Q: The target is a polymerase nucleotidyl transferase domain-containing protein from Candidatus Bathyarchaeota archaeon.

Target sequence: MPGGRWKMRRRCSGSWESRLRELLSGPNVEDLYEGLRGLLEELIARLSPVAVLVAGSLARGEFVRGMSDIDILILVREAPSDEERFSLASVGGVDVEMAIYGVDEVLMMAREGSFFILDALENGAVIYGRLPEGLRAFRRTGGTA

Starting minibinder: VSERDRAEALEELRRRFYARMGREPTEEELRKLDRLIRKHGLPFRADPGFLGLFEAFIERVRQ

Predicted structure:
């Protein structure tokens, strides 16, 4: 387009919705986007999390429709109450397991060898926010840029 | 956690489920709950995380 405007391109397409859609781009999961977006939109608005990660088999590229659950880790500054820690839903016949942890809780769980937490930190897809510096040490070596 | 501790935990899960739902859990329900507990490394009993997971599971089953 002739226009003469330098640097007016939209280079920022890193909205959390875009990252979620990209993660769900395969034909076996693409139908789950709208339902999962709605669940996460509500949680993000209510909790103002530090980060949201998609974890488990979906993040590892091992998702099997009809067998796998979707695991969501929601990281918040302060540990939630018992009543608020877990939320379970279904989207497109897939169980969605949402877990809310405080930053200090996750750090302690990682140091104690929690498989789920270590896997989420190492392999999870950060779709919203950023991992605190203390947790970035648990990411895969050579992290994908 | 030992196999003995896990067996005791599963039995307590059945009792708590019965108290809340008025029926025994199905084998599928029990397997799902056990899997969730294992995933999060939650100790049985009064651990705040265990109680929260159990309540979320009951609410999901009631839907």

A: Every structure and effect described here is predicted by a model, not measured.

Q: In the first round, are the binder mutations K32A and L53A likely to strengthen binding?

A: No, they probably weaken it greatly. In the starting binder, Lys32 on helix 2 forms a salt bridge with target Asp95, and Leu53 on helix 3 rests against target Phe86. Alanine removes both the charge and the bulk, but the variant cannot be placed reliably, so either loss could be responsible. The starting design remains the template.

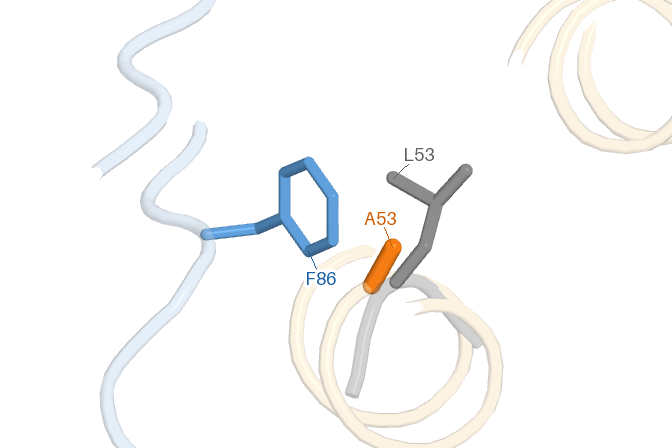
L53A is overlaid on the earlier pose near target Phe86, with the old side chain gray, the new one orange and target residues blue. Throughout, dashed lines are the polar contacts of just the one model drawn; the text goes by what most predictions agree on, which may be fewer bonds.

Q: How does K32E with G52A compare with the template in affinity?

A: It is predicted to fall far short, with no clear binding position. Glutamate may repel target Asp95, which the lysine attracts. Binder Gly52 only grazes target Asp82 and Phe86, and the effect of replacing it cannot be separated out.

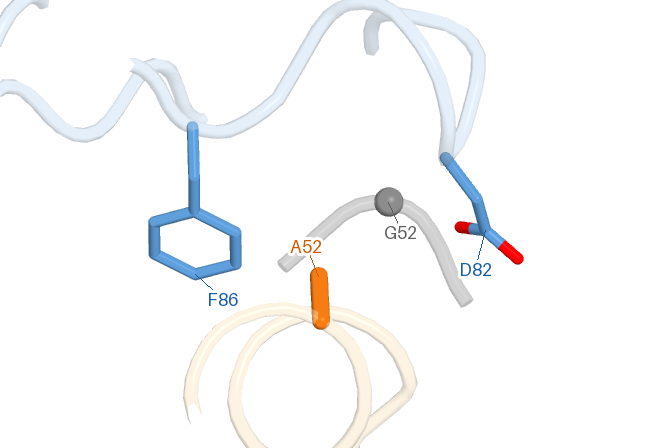
G52A is shown with target Asp82 and Phe86.

Q: Would L36V, K39R and A56G together mature affinity?

A: No, predicted affinity erodes sharply, and no dependable complex emerges. Binder Leu36 lies against target Glu97, while binder Lys39 pairs with target Asp71 and Glu97 and touches Phe116. Binder Ala56 meets target Phe86 and Leu88. The mutations may spoil this fit, and glycine may also loosen helix 3.

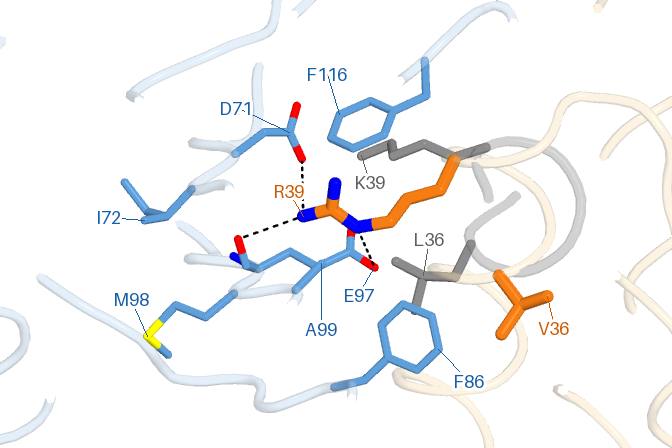
K39R and L36V are shown with target residues including Asp71, Glu97 and Phe116.

Q: Are A9S and R60F likely to strengthen binding?

A: Yes, probably by a lot, and this becomes the template. On binder helix 3, Arg60 touches target Leu88, whereas phenylalanine also reaches Ala89 and Asp95. Binder Lys32 gains salt bridges to target Asp69 and Glu97, though binder Ala56 and Phe57 ease away from target Leu88. Binder position 9 has no lasting contact either way, so a ring covering the target's strands is the likelier cause, although it is not tested alone.

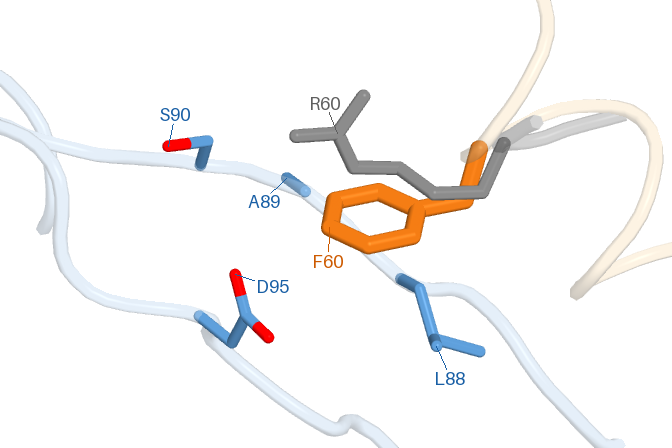
R60F is shown with target Leu88, Ala89, Ser90 and Asp95.

Q: How does the H40F variant compare with the template?

A: Its predicted affinity falls short. His40, on binder helix 2, sits among target Phe86, Tyr101 and Phe116 and hydrogen-bonds to the tyrosine. The new ring keeps both phenylalanine contacts and adds target Ala99, but loses Tyr101. This suggests that the site rewards a polar group as well as packing.

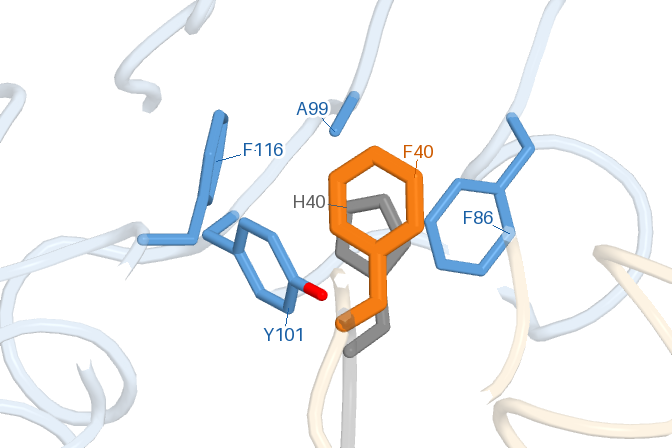
H40F is shown with target Phe86, Ala99, Tyr101 and Phe116.

Q: Would L53R with A56M count as affinity-maturing?

A: No, modelled affinity drops steeply. Binder Leu53 and Ala56 both lean on target Phe86. A charge and a longer side chain may disrupt that hydrophobic patch, though there is no trustworthy pose to confirm it.

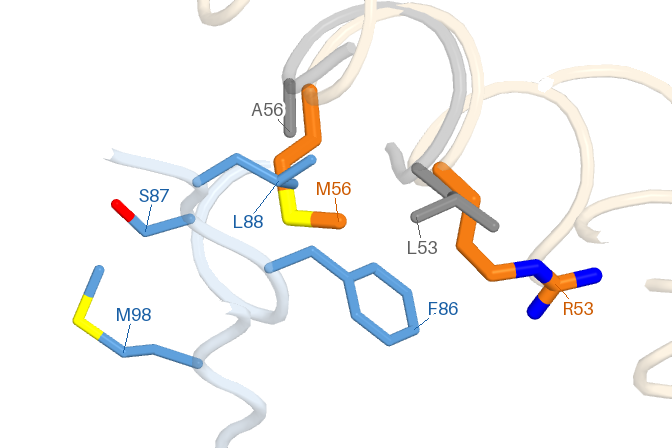
A56M and L53R are overlaid on the earlier pose near target Phe86, Ser87 and Leu88.

Q: Is H40Q with Q63D likely to tighten binding?

A: No, it probably weakens it. Binder Gln40 keeps the hydrogen bond to target Tyr101 but no longer packs against that residue, hinting that histidine's ring matters too. Binder position 63 has no stable contact before or after, though an added negative charge could be unfavorable near this acidic surface.

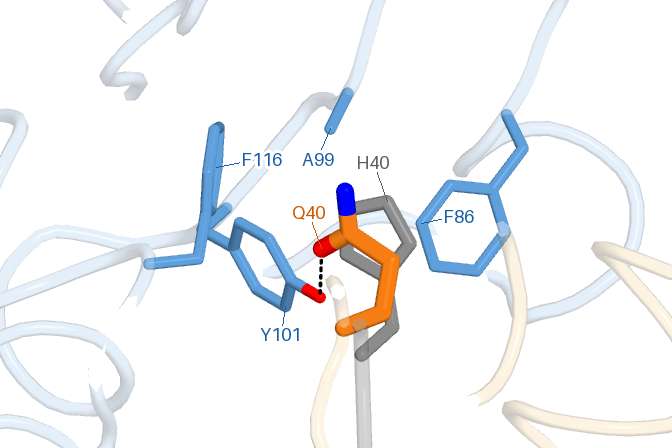
H40Q is shown with target Phe86, Ala99, Tyr101 and Phe116.

Q: How does a variant with L53Y, A56S and F57E compare?

A: It is expected to bind far less well than the template, and its placement is uncertain. Binder Leu53 and Ala56 cover target Phe86, while binder Phe57 brushes target Leu88. Making this face of helix 3 more polar plausibly undermines its packing.

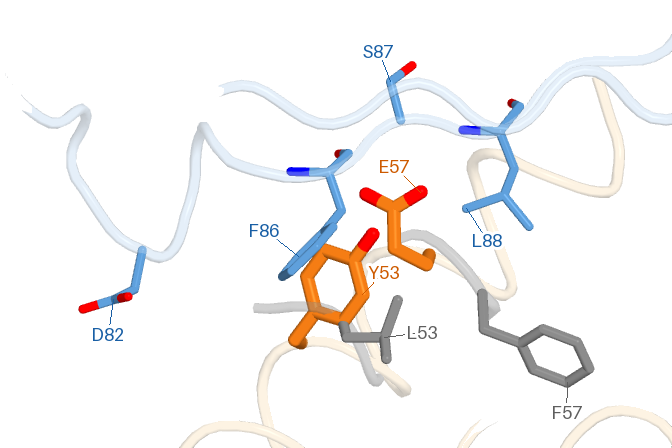
L53Y and F57E are overlaid on the earlier pose near target Asp82, Phe86 and Leu88.

Q: Would G41R, G52A and Q63R mature affinity?

A: Yes, predicted affinity improves, and all three enter the template. Binder loop residues 41 and 63 previously lack steady partners. Now the first touches target Ser114, and the second hydrogen-bonds to the backbone of target Leu88. Binder Ala52 settles against target Asp82, which glycine only skims. No single mutation can take the credit, but G52A's presence here points to K32E as the likelier problem in round two.

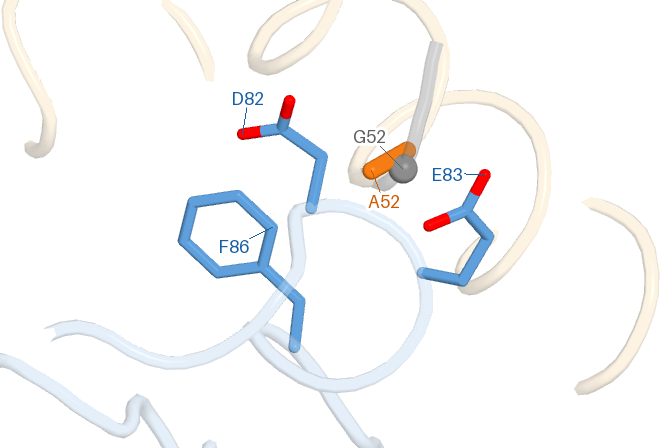
G52A is shown with target Asp82, Glu83 and Phe86.

Q: Is F44Y likely to strengthen binding?

A: Yes, likely, and it joins the template. Neither residue at this binder loop position keeps in contact with the target, so the contacts do not explain the gain.

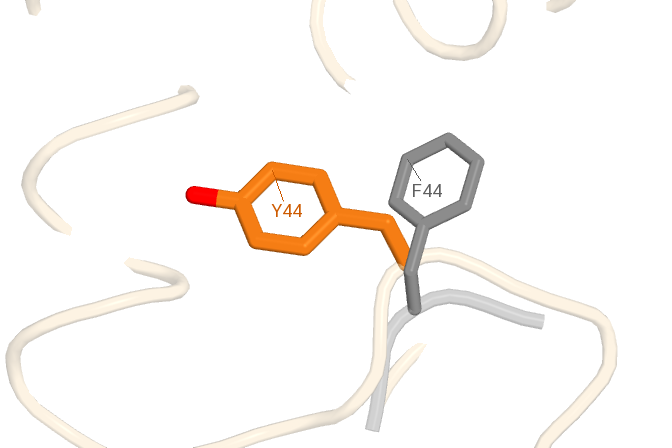
F44Y is shown with no target residue close enough to draw.

Q: How does the combination of L36E, K39L and F60E measure up?

A: It falls far below the template in predicted affinity, and the binder docks differently. Binder Glu36 moves to target Ser114, Phe115 and Phe116. Binder Leu39 touches target Glu112 and Ser114 in place of lysine's salt bridges, and binder Glu60 loses the ring's contacts. Adding acids while removing a base probably suits the patch around target Asp71, Asp95 and Glu97 poorly.

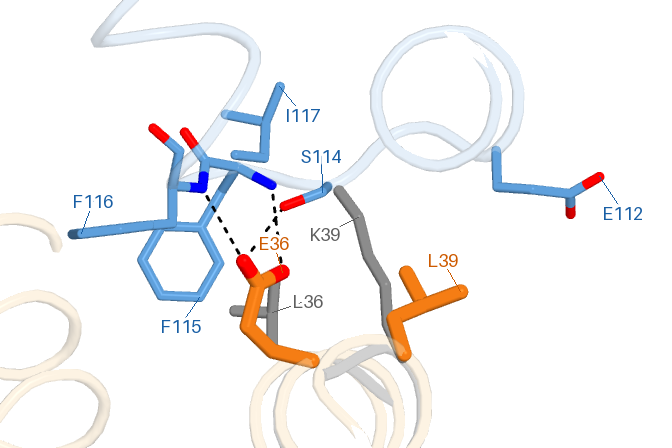
L36E and K39L are shown near target Glu112, Ser114, Phe115 and Phe116, with the old binder overlaid on the new pose.

Q: Would R35E, R41M and F60M be affinity-maturing?

A: No, computed affinity erodes badly. Arg35 on binder helix 2 forms salt bridges with target Asp69 and Glu97, whereas glutamate puts a like charge beside Asp69. Binder Met60 retains only target Leu88 from the ring's footprint, and binder Met41 still touches target Ser114. Repulsion and reduced coverage may both contribute.

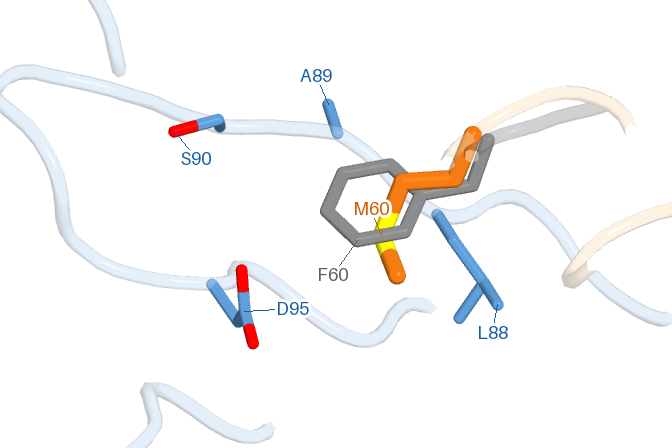
F60M is shown with target Leu88, Ala89, Ser90 and Asp95.

Q: Are K32R and A56V likely to improve binding?

A: No, they are probably neutral, so the template stays. Binder Arg32 keeps the salt bridge to target Asp95 but gives up those to Asp69 and Glu97. Binder Val56 extends beyond target Phe86 to Ser87 and Leu88. The changes may cancel out, or each may matter little.

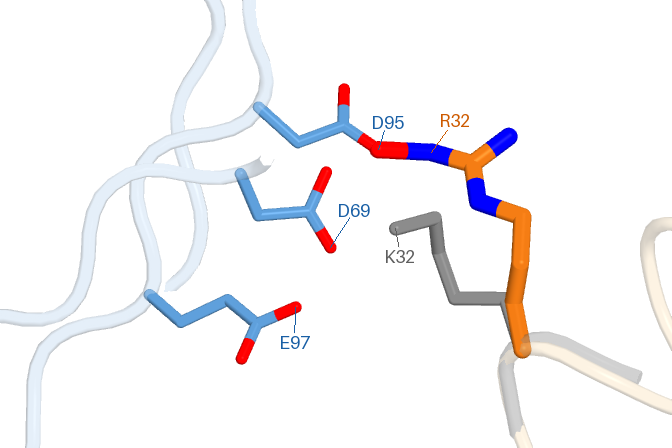
K32R is shown with target Asp69, Asp95 and Glu97.

Q: How does R41Q with F60R compare with the template?

A: Its modelled affinity falls short. Binder Gln41 trades target Ser114 for Phe115. Binder Arg60 keeps target Leu88 and Ala89 but loses Ser90 and Asp95, while binder Lys32 and Arg35 give up some salt bridges. Despite new contacts elsewhere on helix 2, the result fits a preference for phenylalanine at 60, without isolating it.

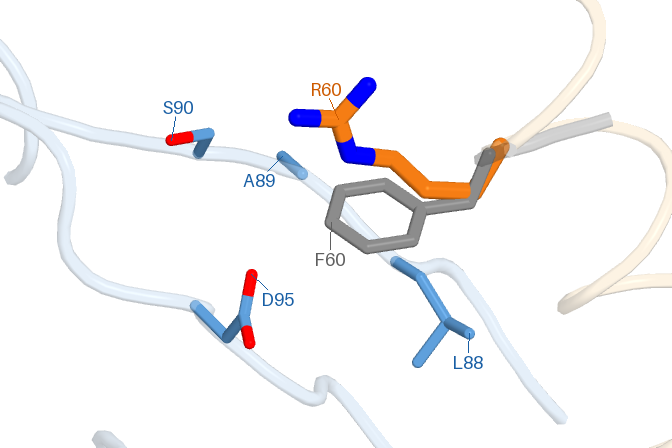
F60R is shown with target Leu88, Ala89, Ser90 and Asp95.

Q: Would L36E with A52I mature affinity?

A: No, a large loss is predicted, along with a different pose. Binder residue 36 again leaves target Glu97 for Ser114 and Phe115, plausibly through repulsion. Binder Ile52 leaves target Asp82 and lies against Phe86, Leu88, Glu97 and Phe116, so its bulk may also drive the shift.

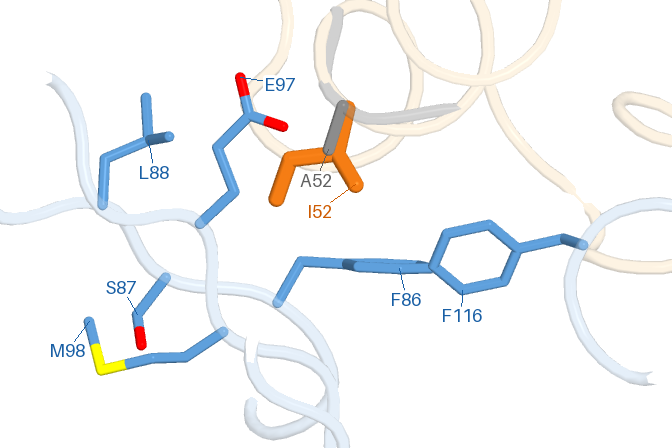
A52I is shown near target Phe86, Leu88, Glu97 and Phe116, with the old binder overlaid on the new pose.

Q: Are R35M, L53F and F60W likely to strengthen binding?

A: No, they probably weaken it greatly. Binder Met35 cannot form arginine's salt bridges. Binder Phe53 still meets target Phe86, but nearby binder Pro48 and Ala52 lose contacts, and binder Trp60 misses target Ser90. Lost charge pairing and crowding by larger side chains are both plausible causes.

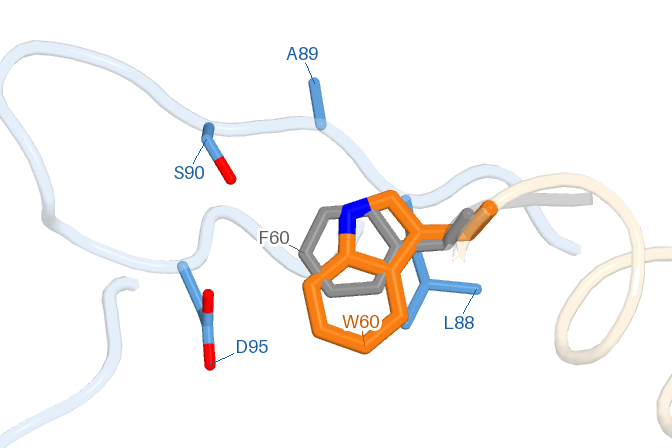
F60W is shown with target Leu88, Ala89, Ser90 and Asp95.

Q: Which design comes out best overall?

A: The template carrying A9S, G41R, F44Y, G52A, R60F and Q63R, which is predicted to bind far better than the start, with a confidently modelled interface.

Its sequence: VSERDRAESLEELRRRFYARMGREPTEEELRKLDRLIRKHRLPYRADPGFLALFEAFIEFVRR

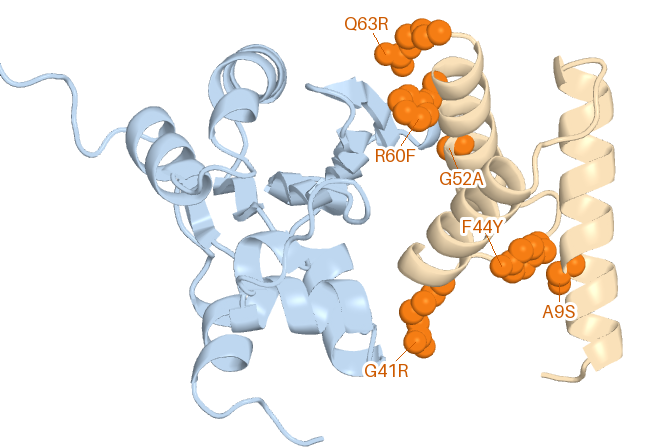
The final complex shows the target in pale blue and the binder in pale orange, with side chains that differ from the start as orange spheres.

Q: What does this target want from a binder?

A: The predictions favor positive side chains at binder positions 32, 35 and 39, facing target Asp69, Asp71, Asp95 and Glu97, with binder Leu36 among them. At binder position 40 they favor histidine, which both packs against and hydrogen-bonds to target Tyr101.

Around target Phe86, they favor modest nonpolar residues such as binder Ala52, Leu53 and Ala56, with binder Phe60 covering target Leu88 through Ser90. Binder Arg41 and Arg63 add peripheral contacts as part of a favorable combination, and binder Tyr44 helps for reasons the contacts leave open.

The predictions argue against acids facing the acidic patch, removing the binder's positive charges there, and polar or much bulkier residues against target Phe86. Most of these warnings come from combined mutations, so they apply more firmly to each patch than to any single position.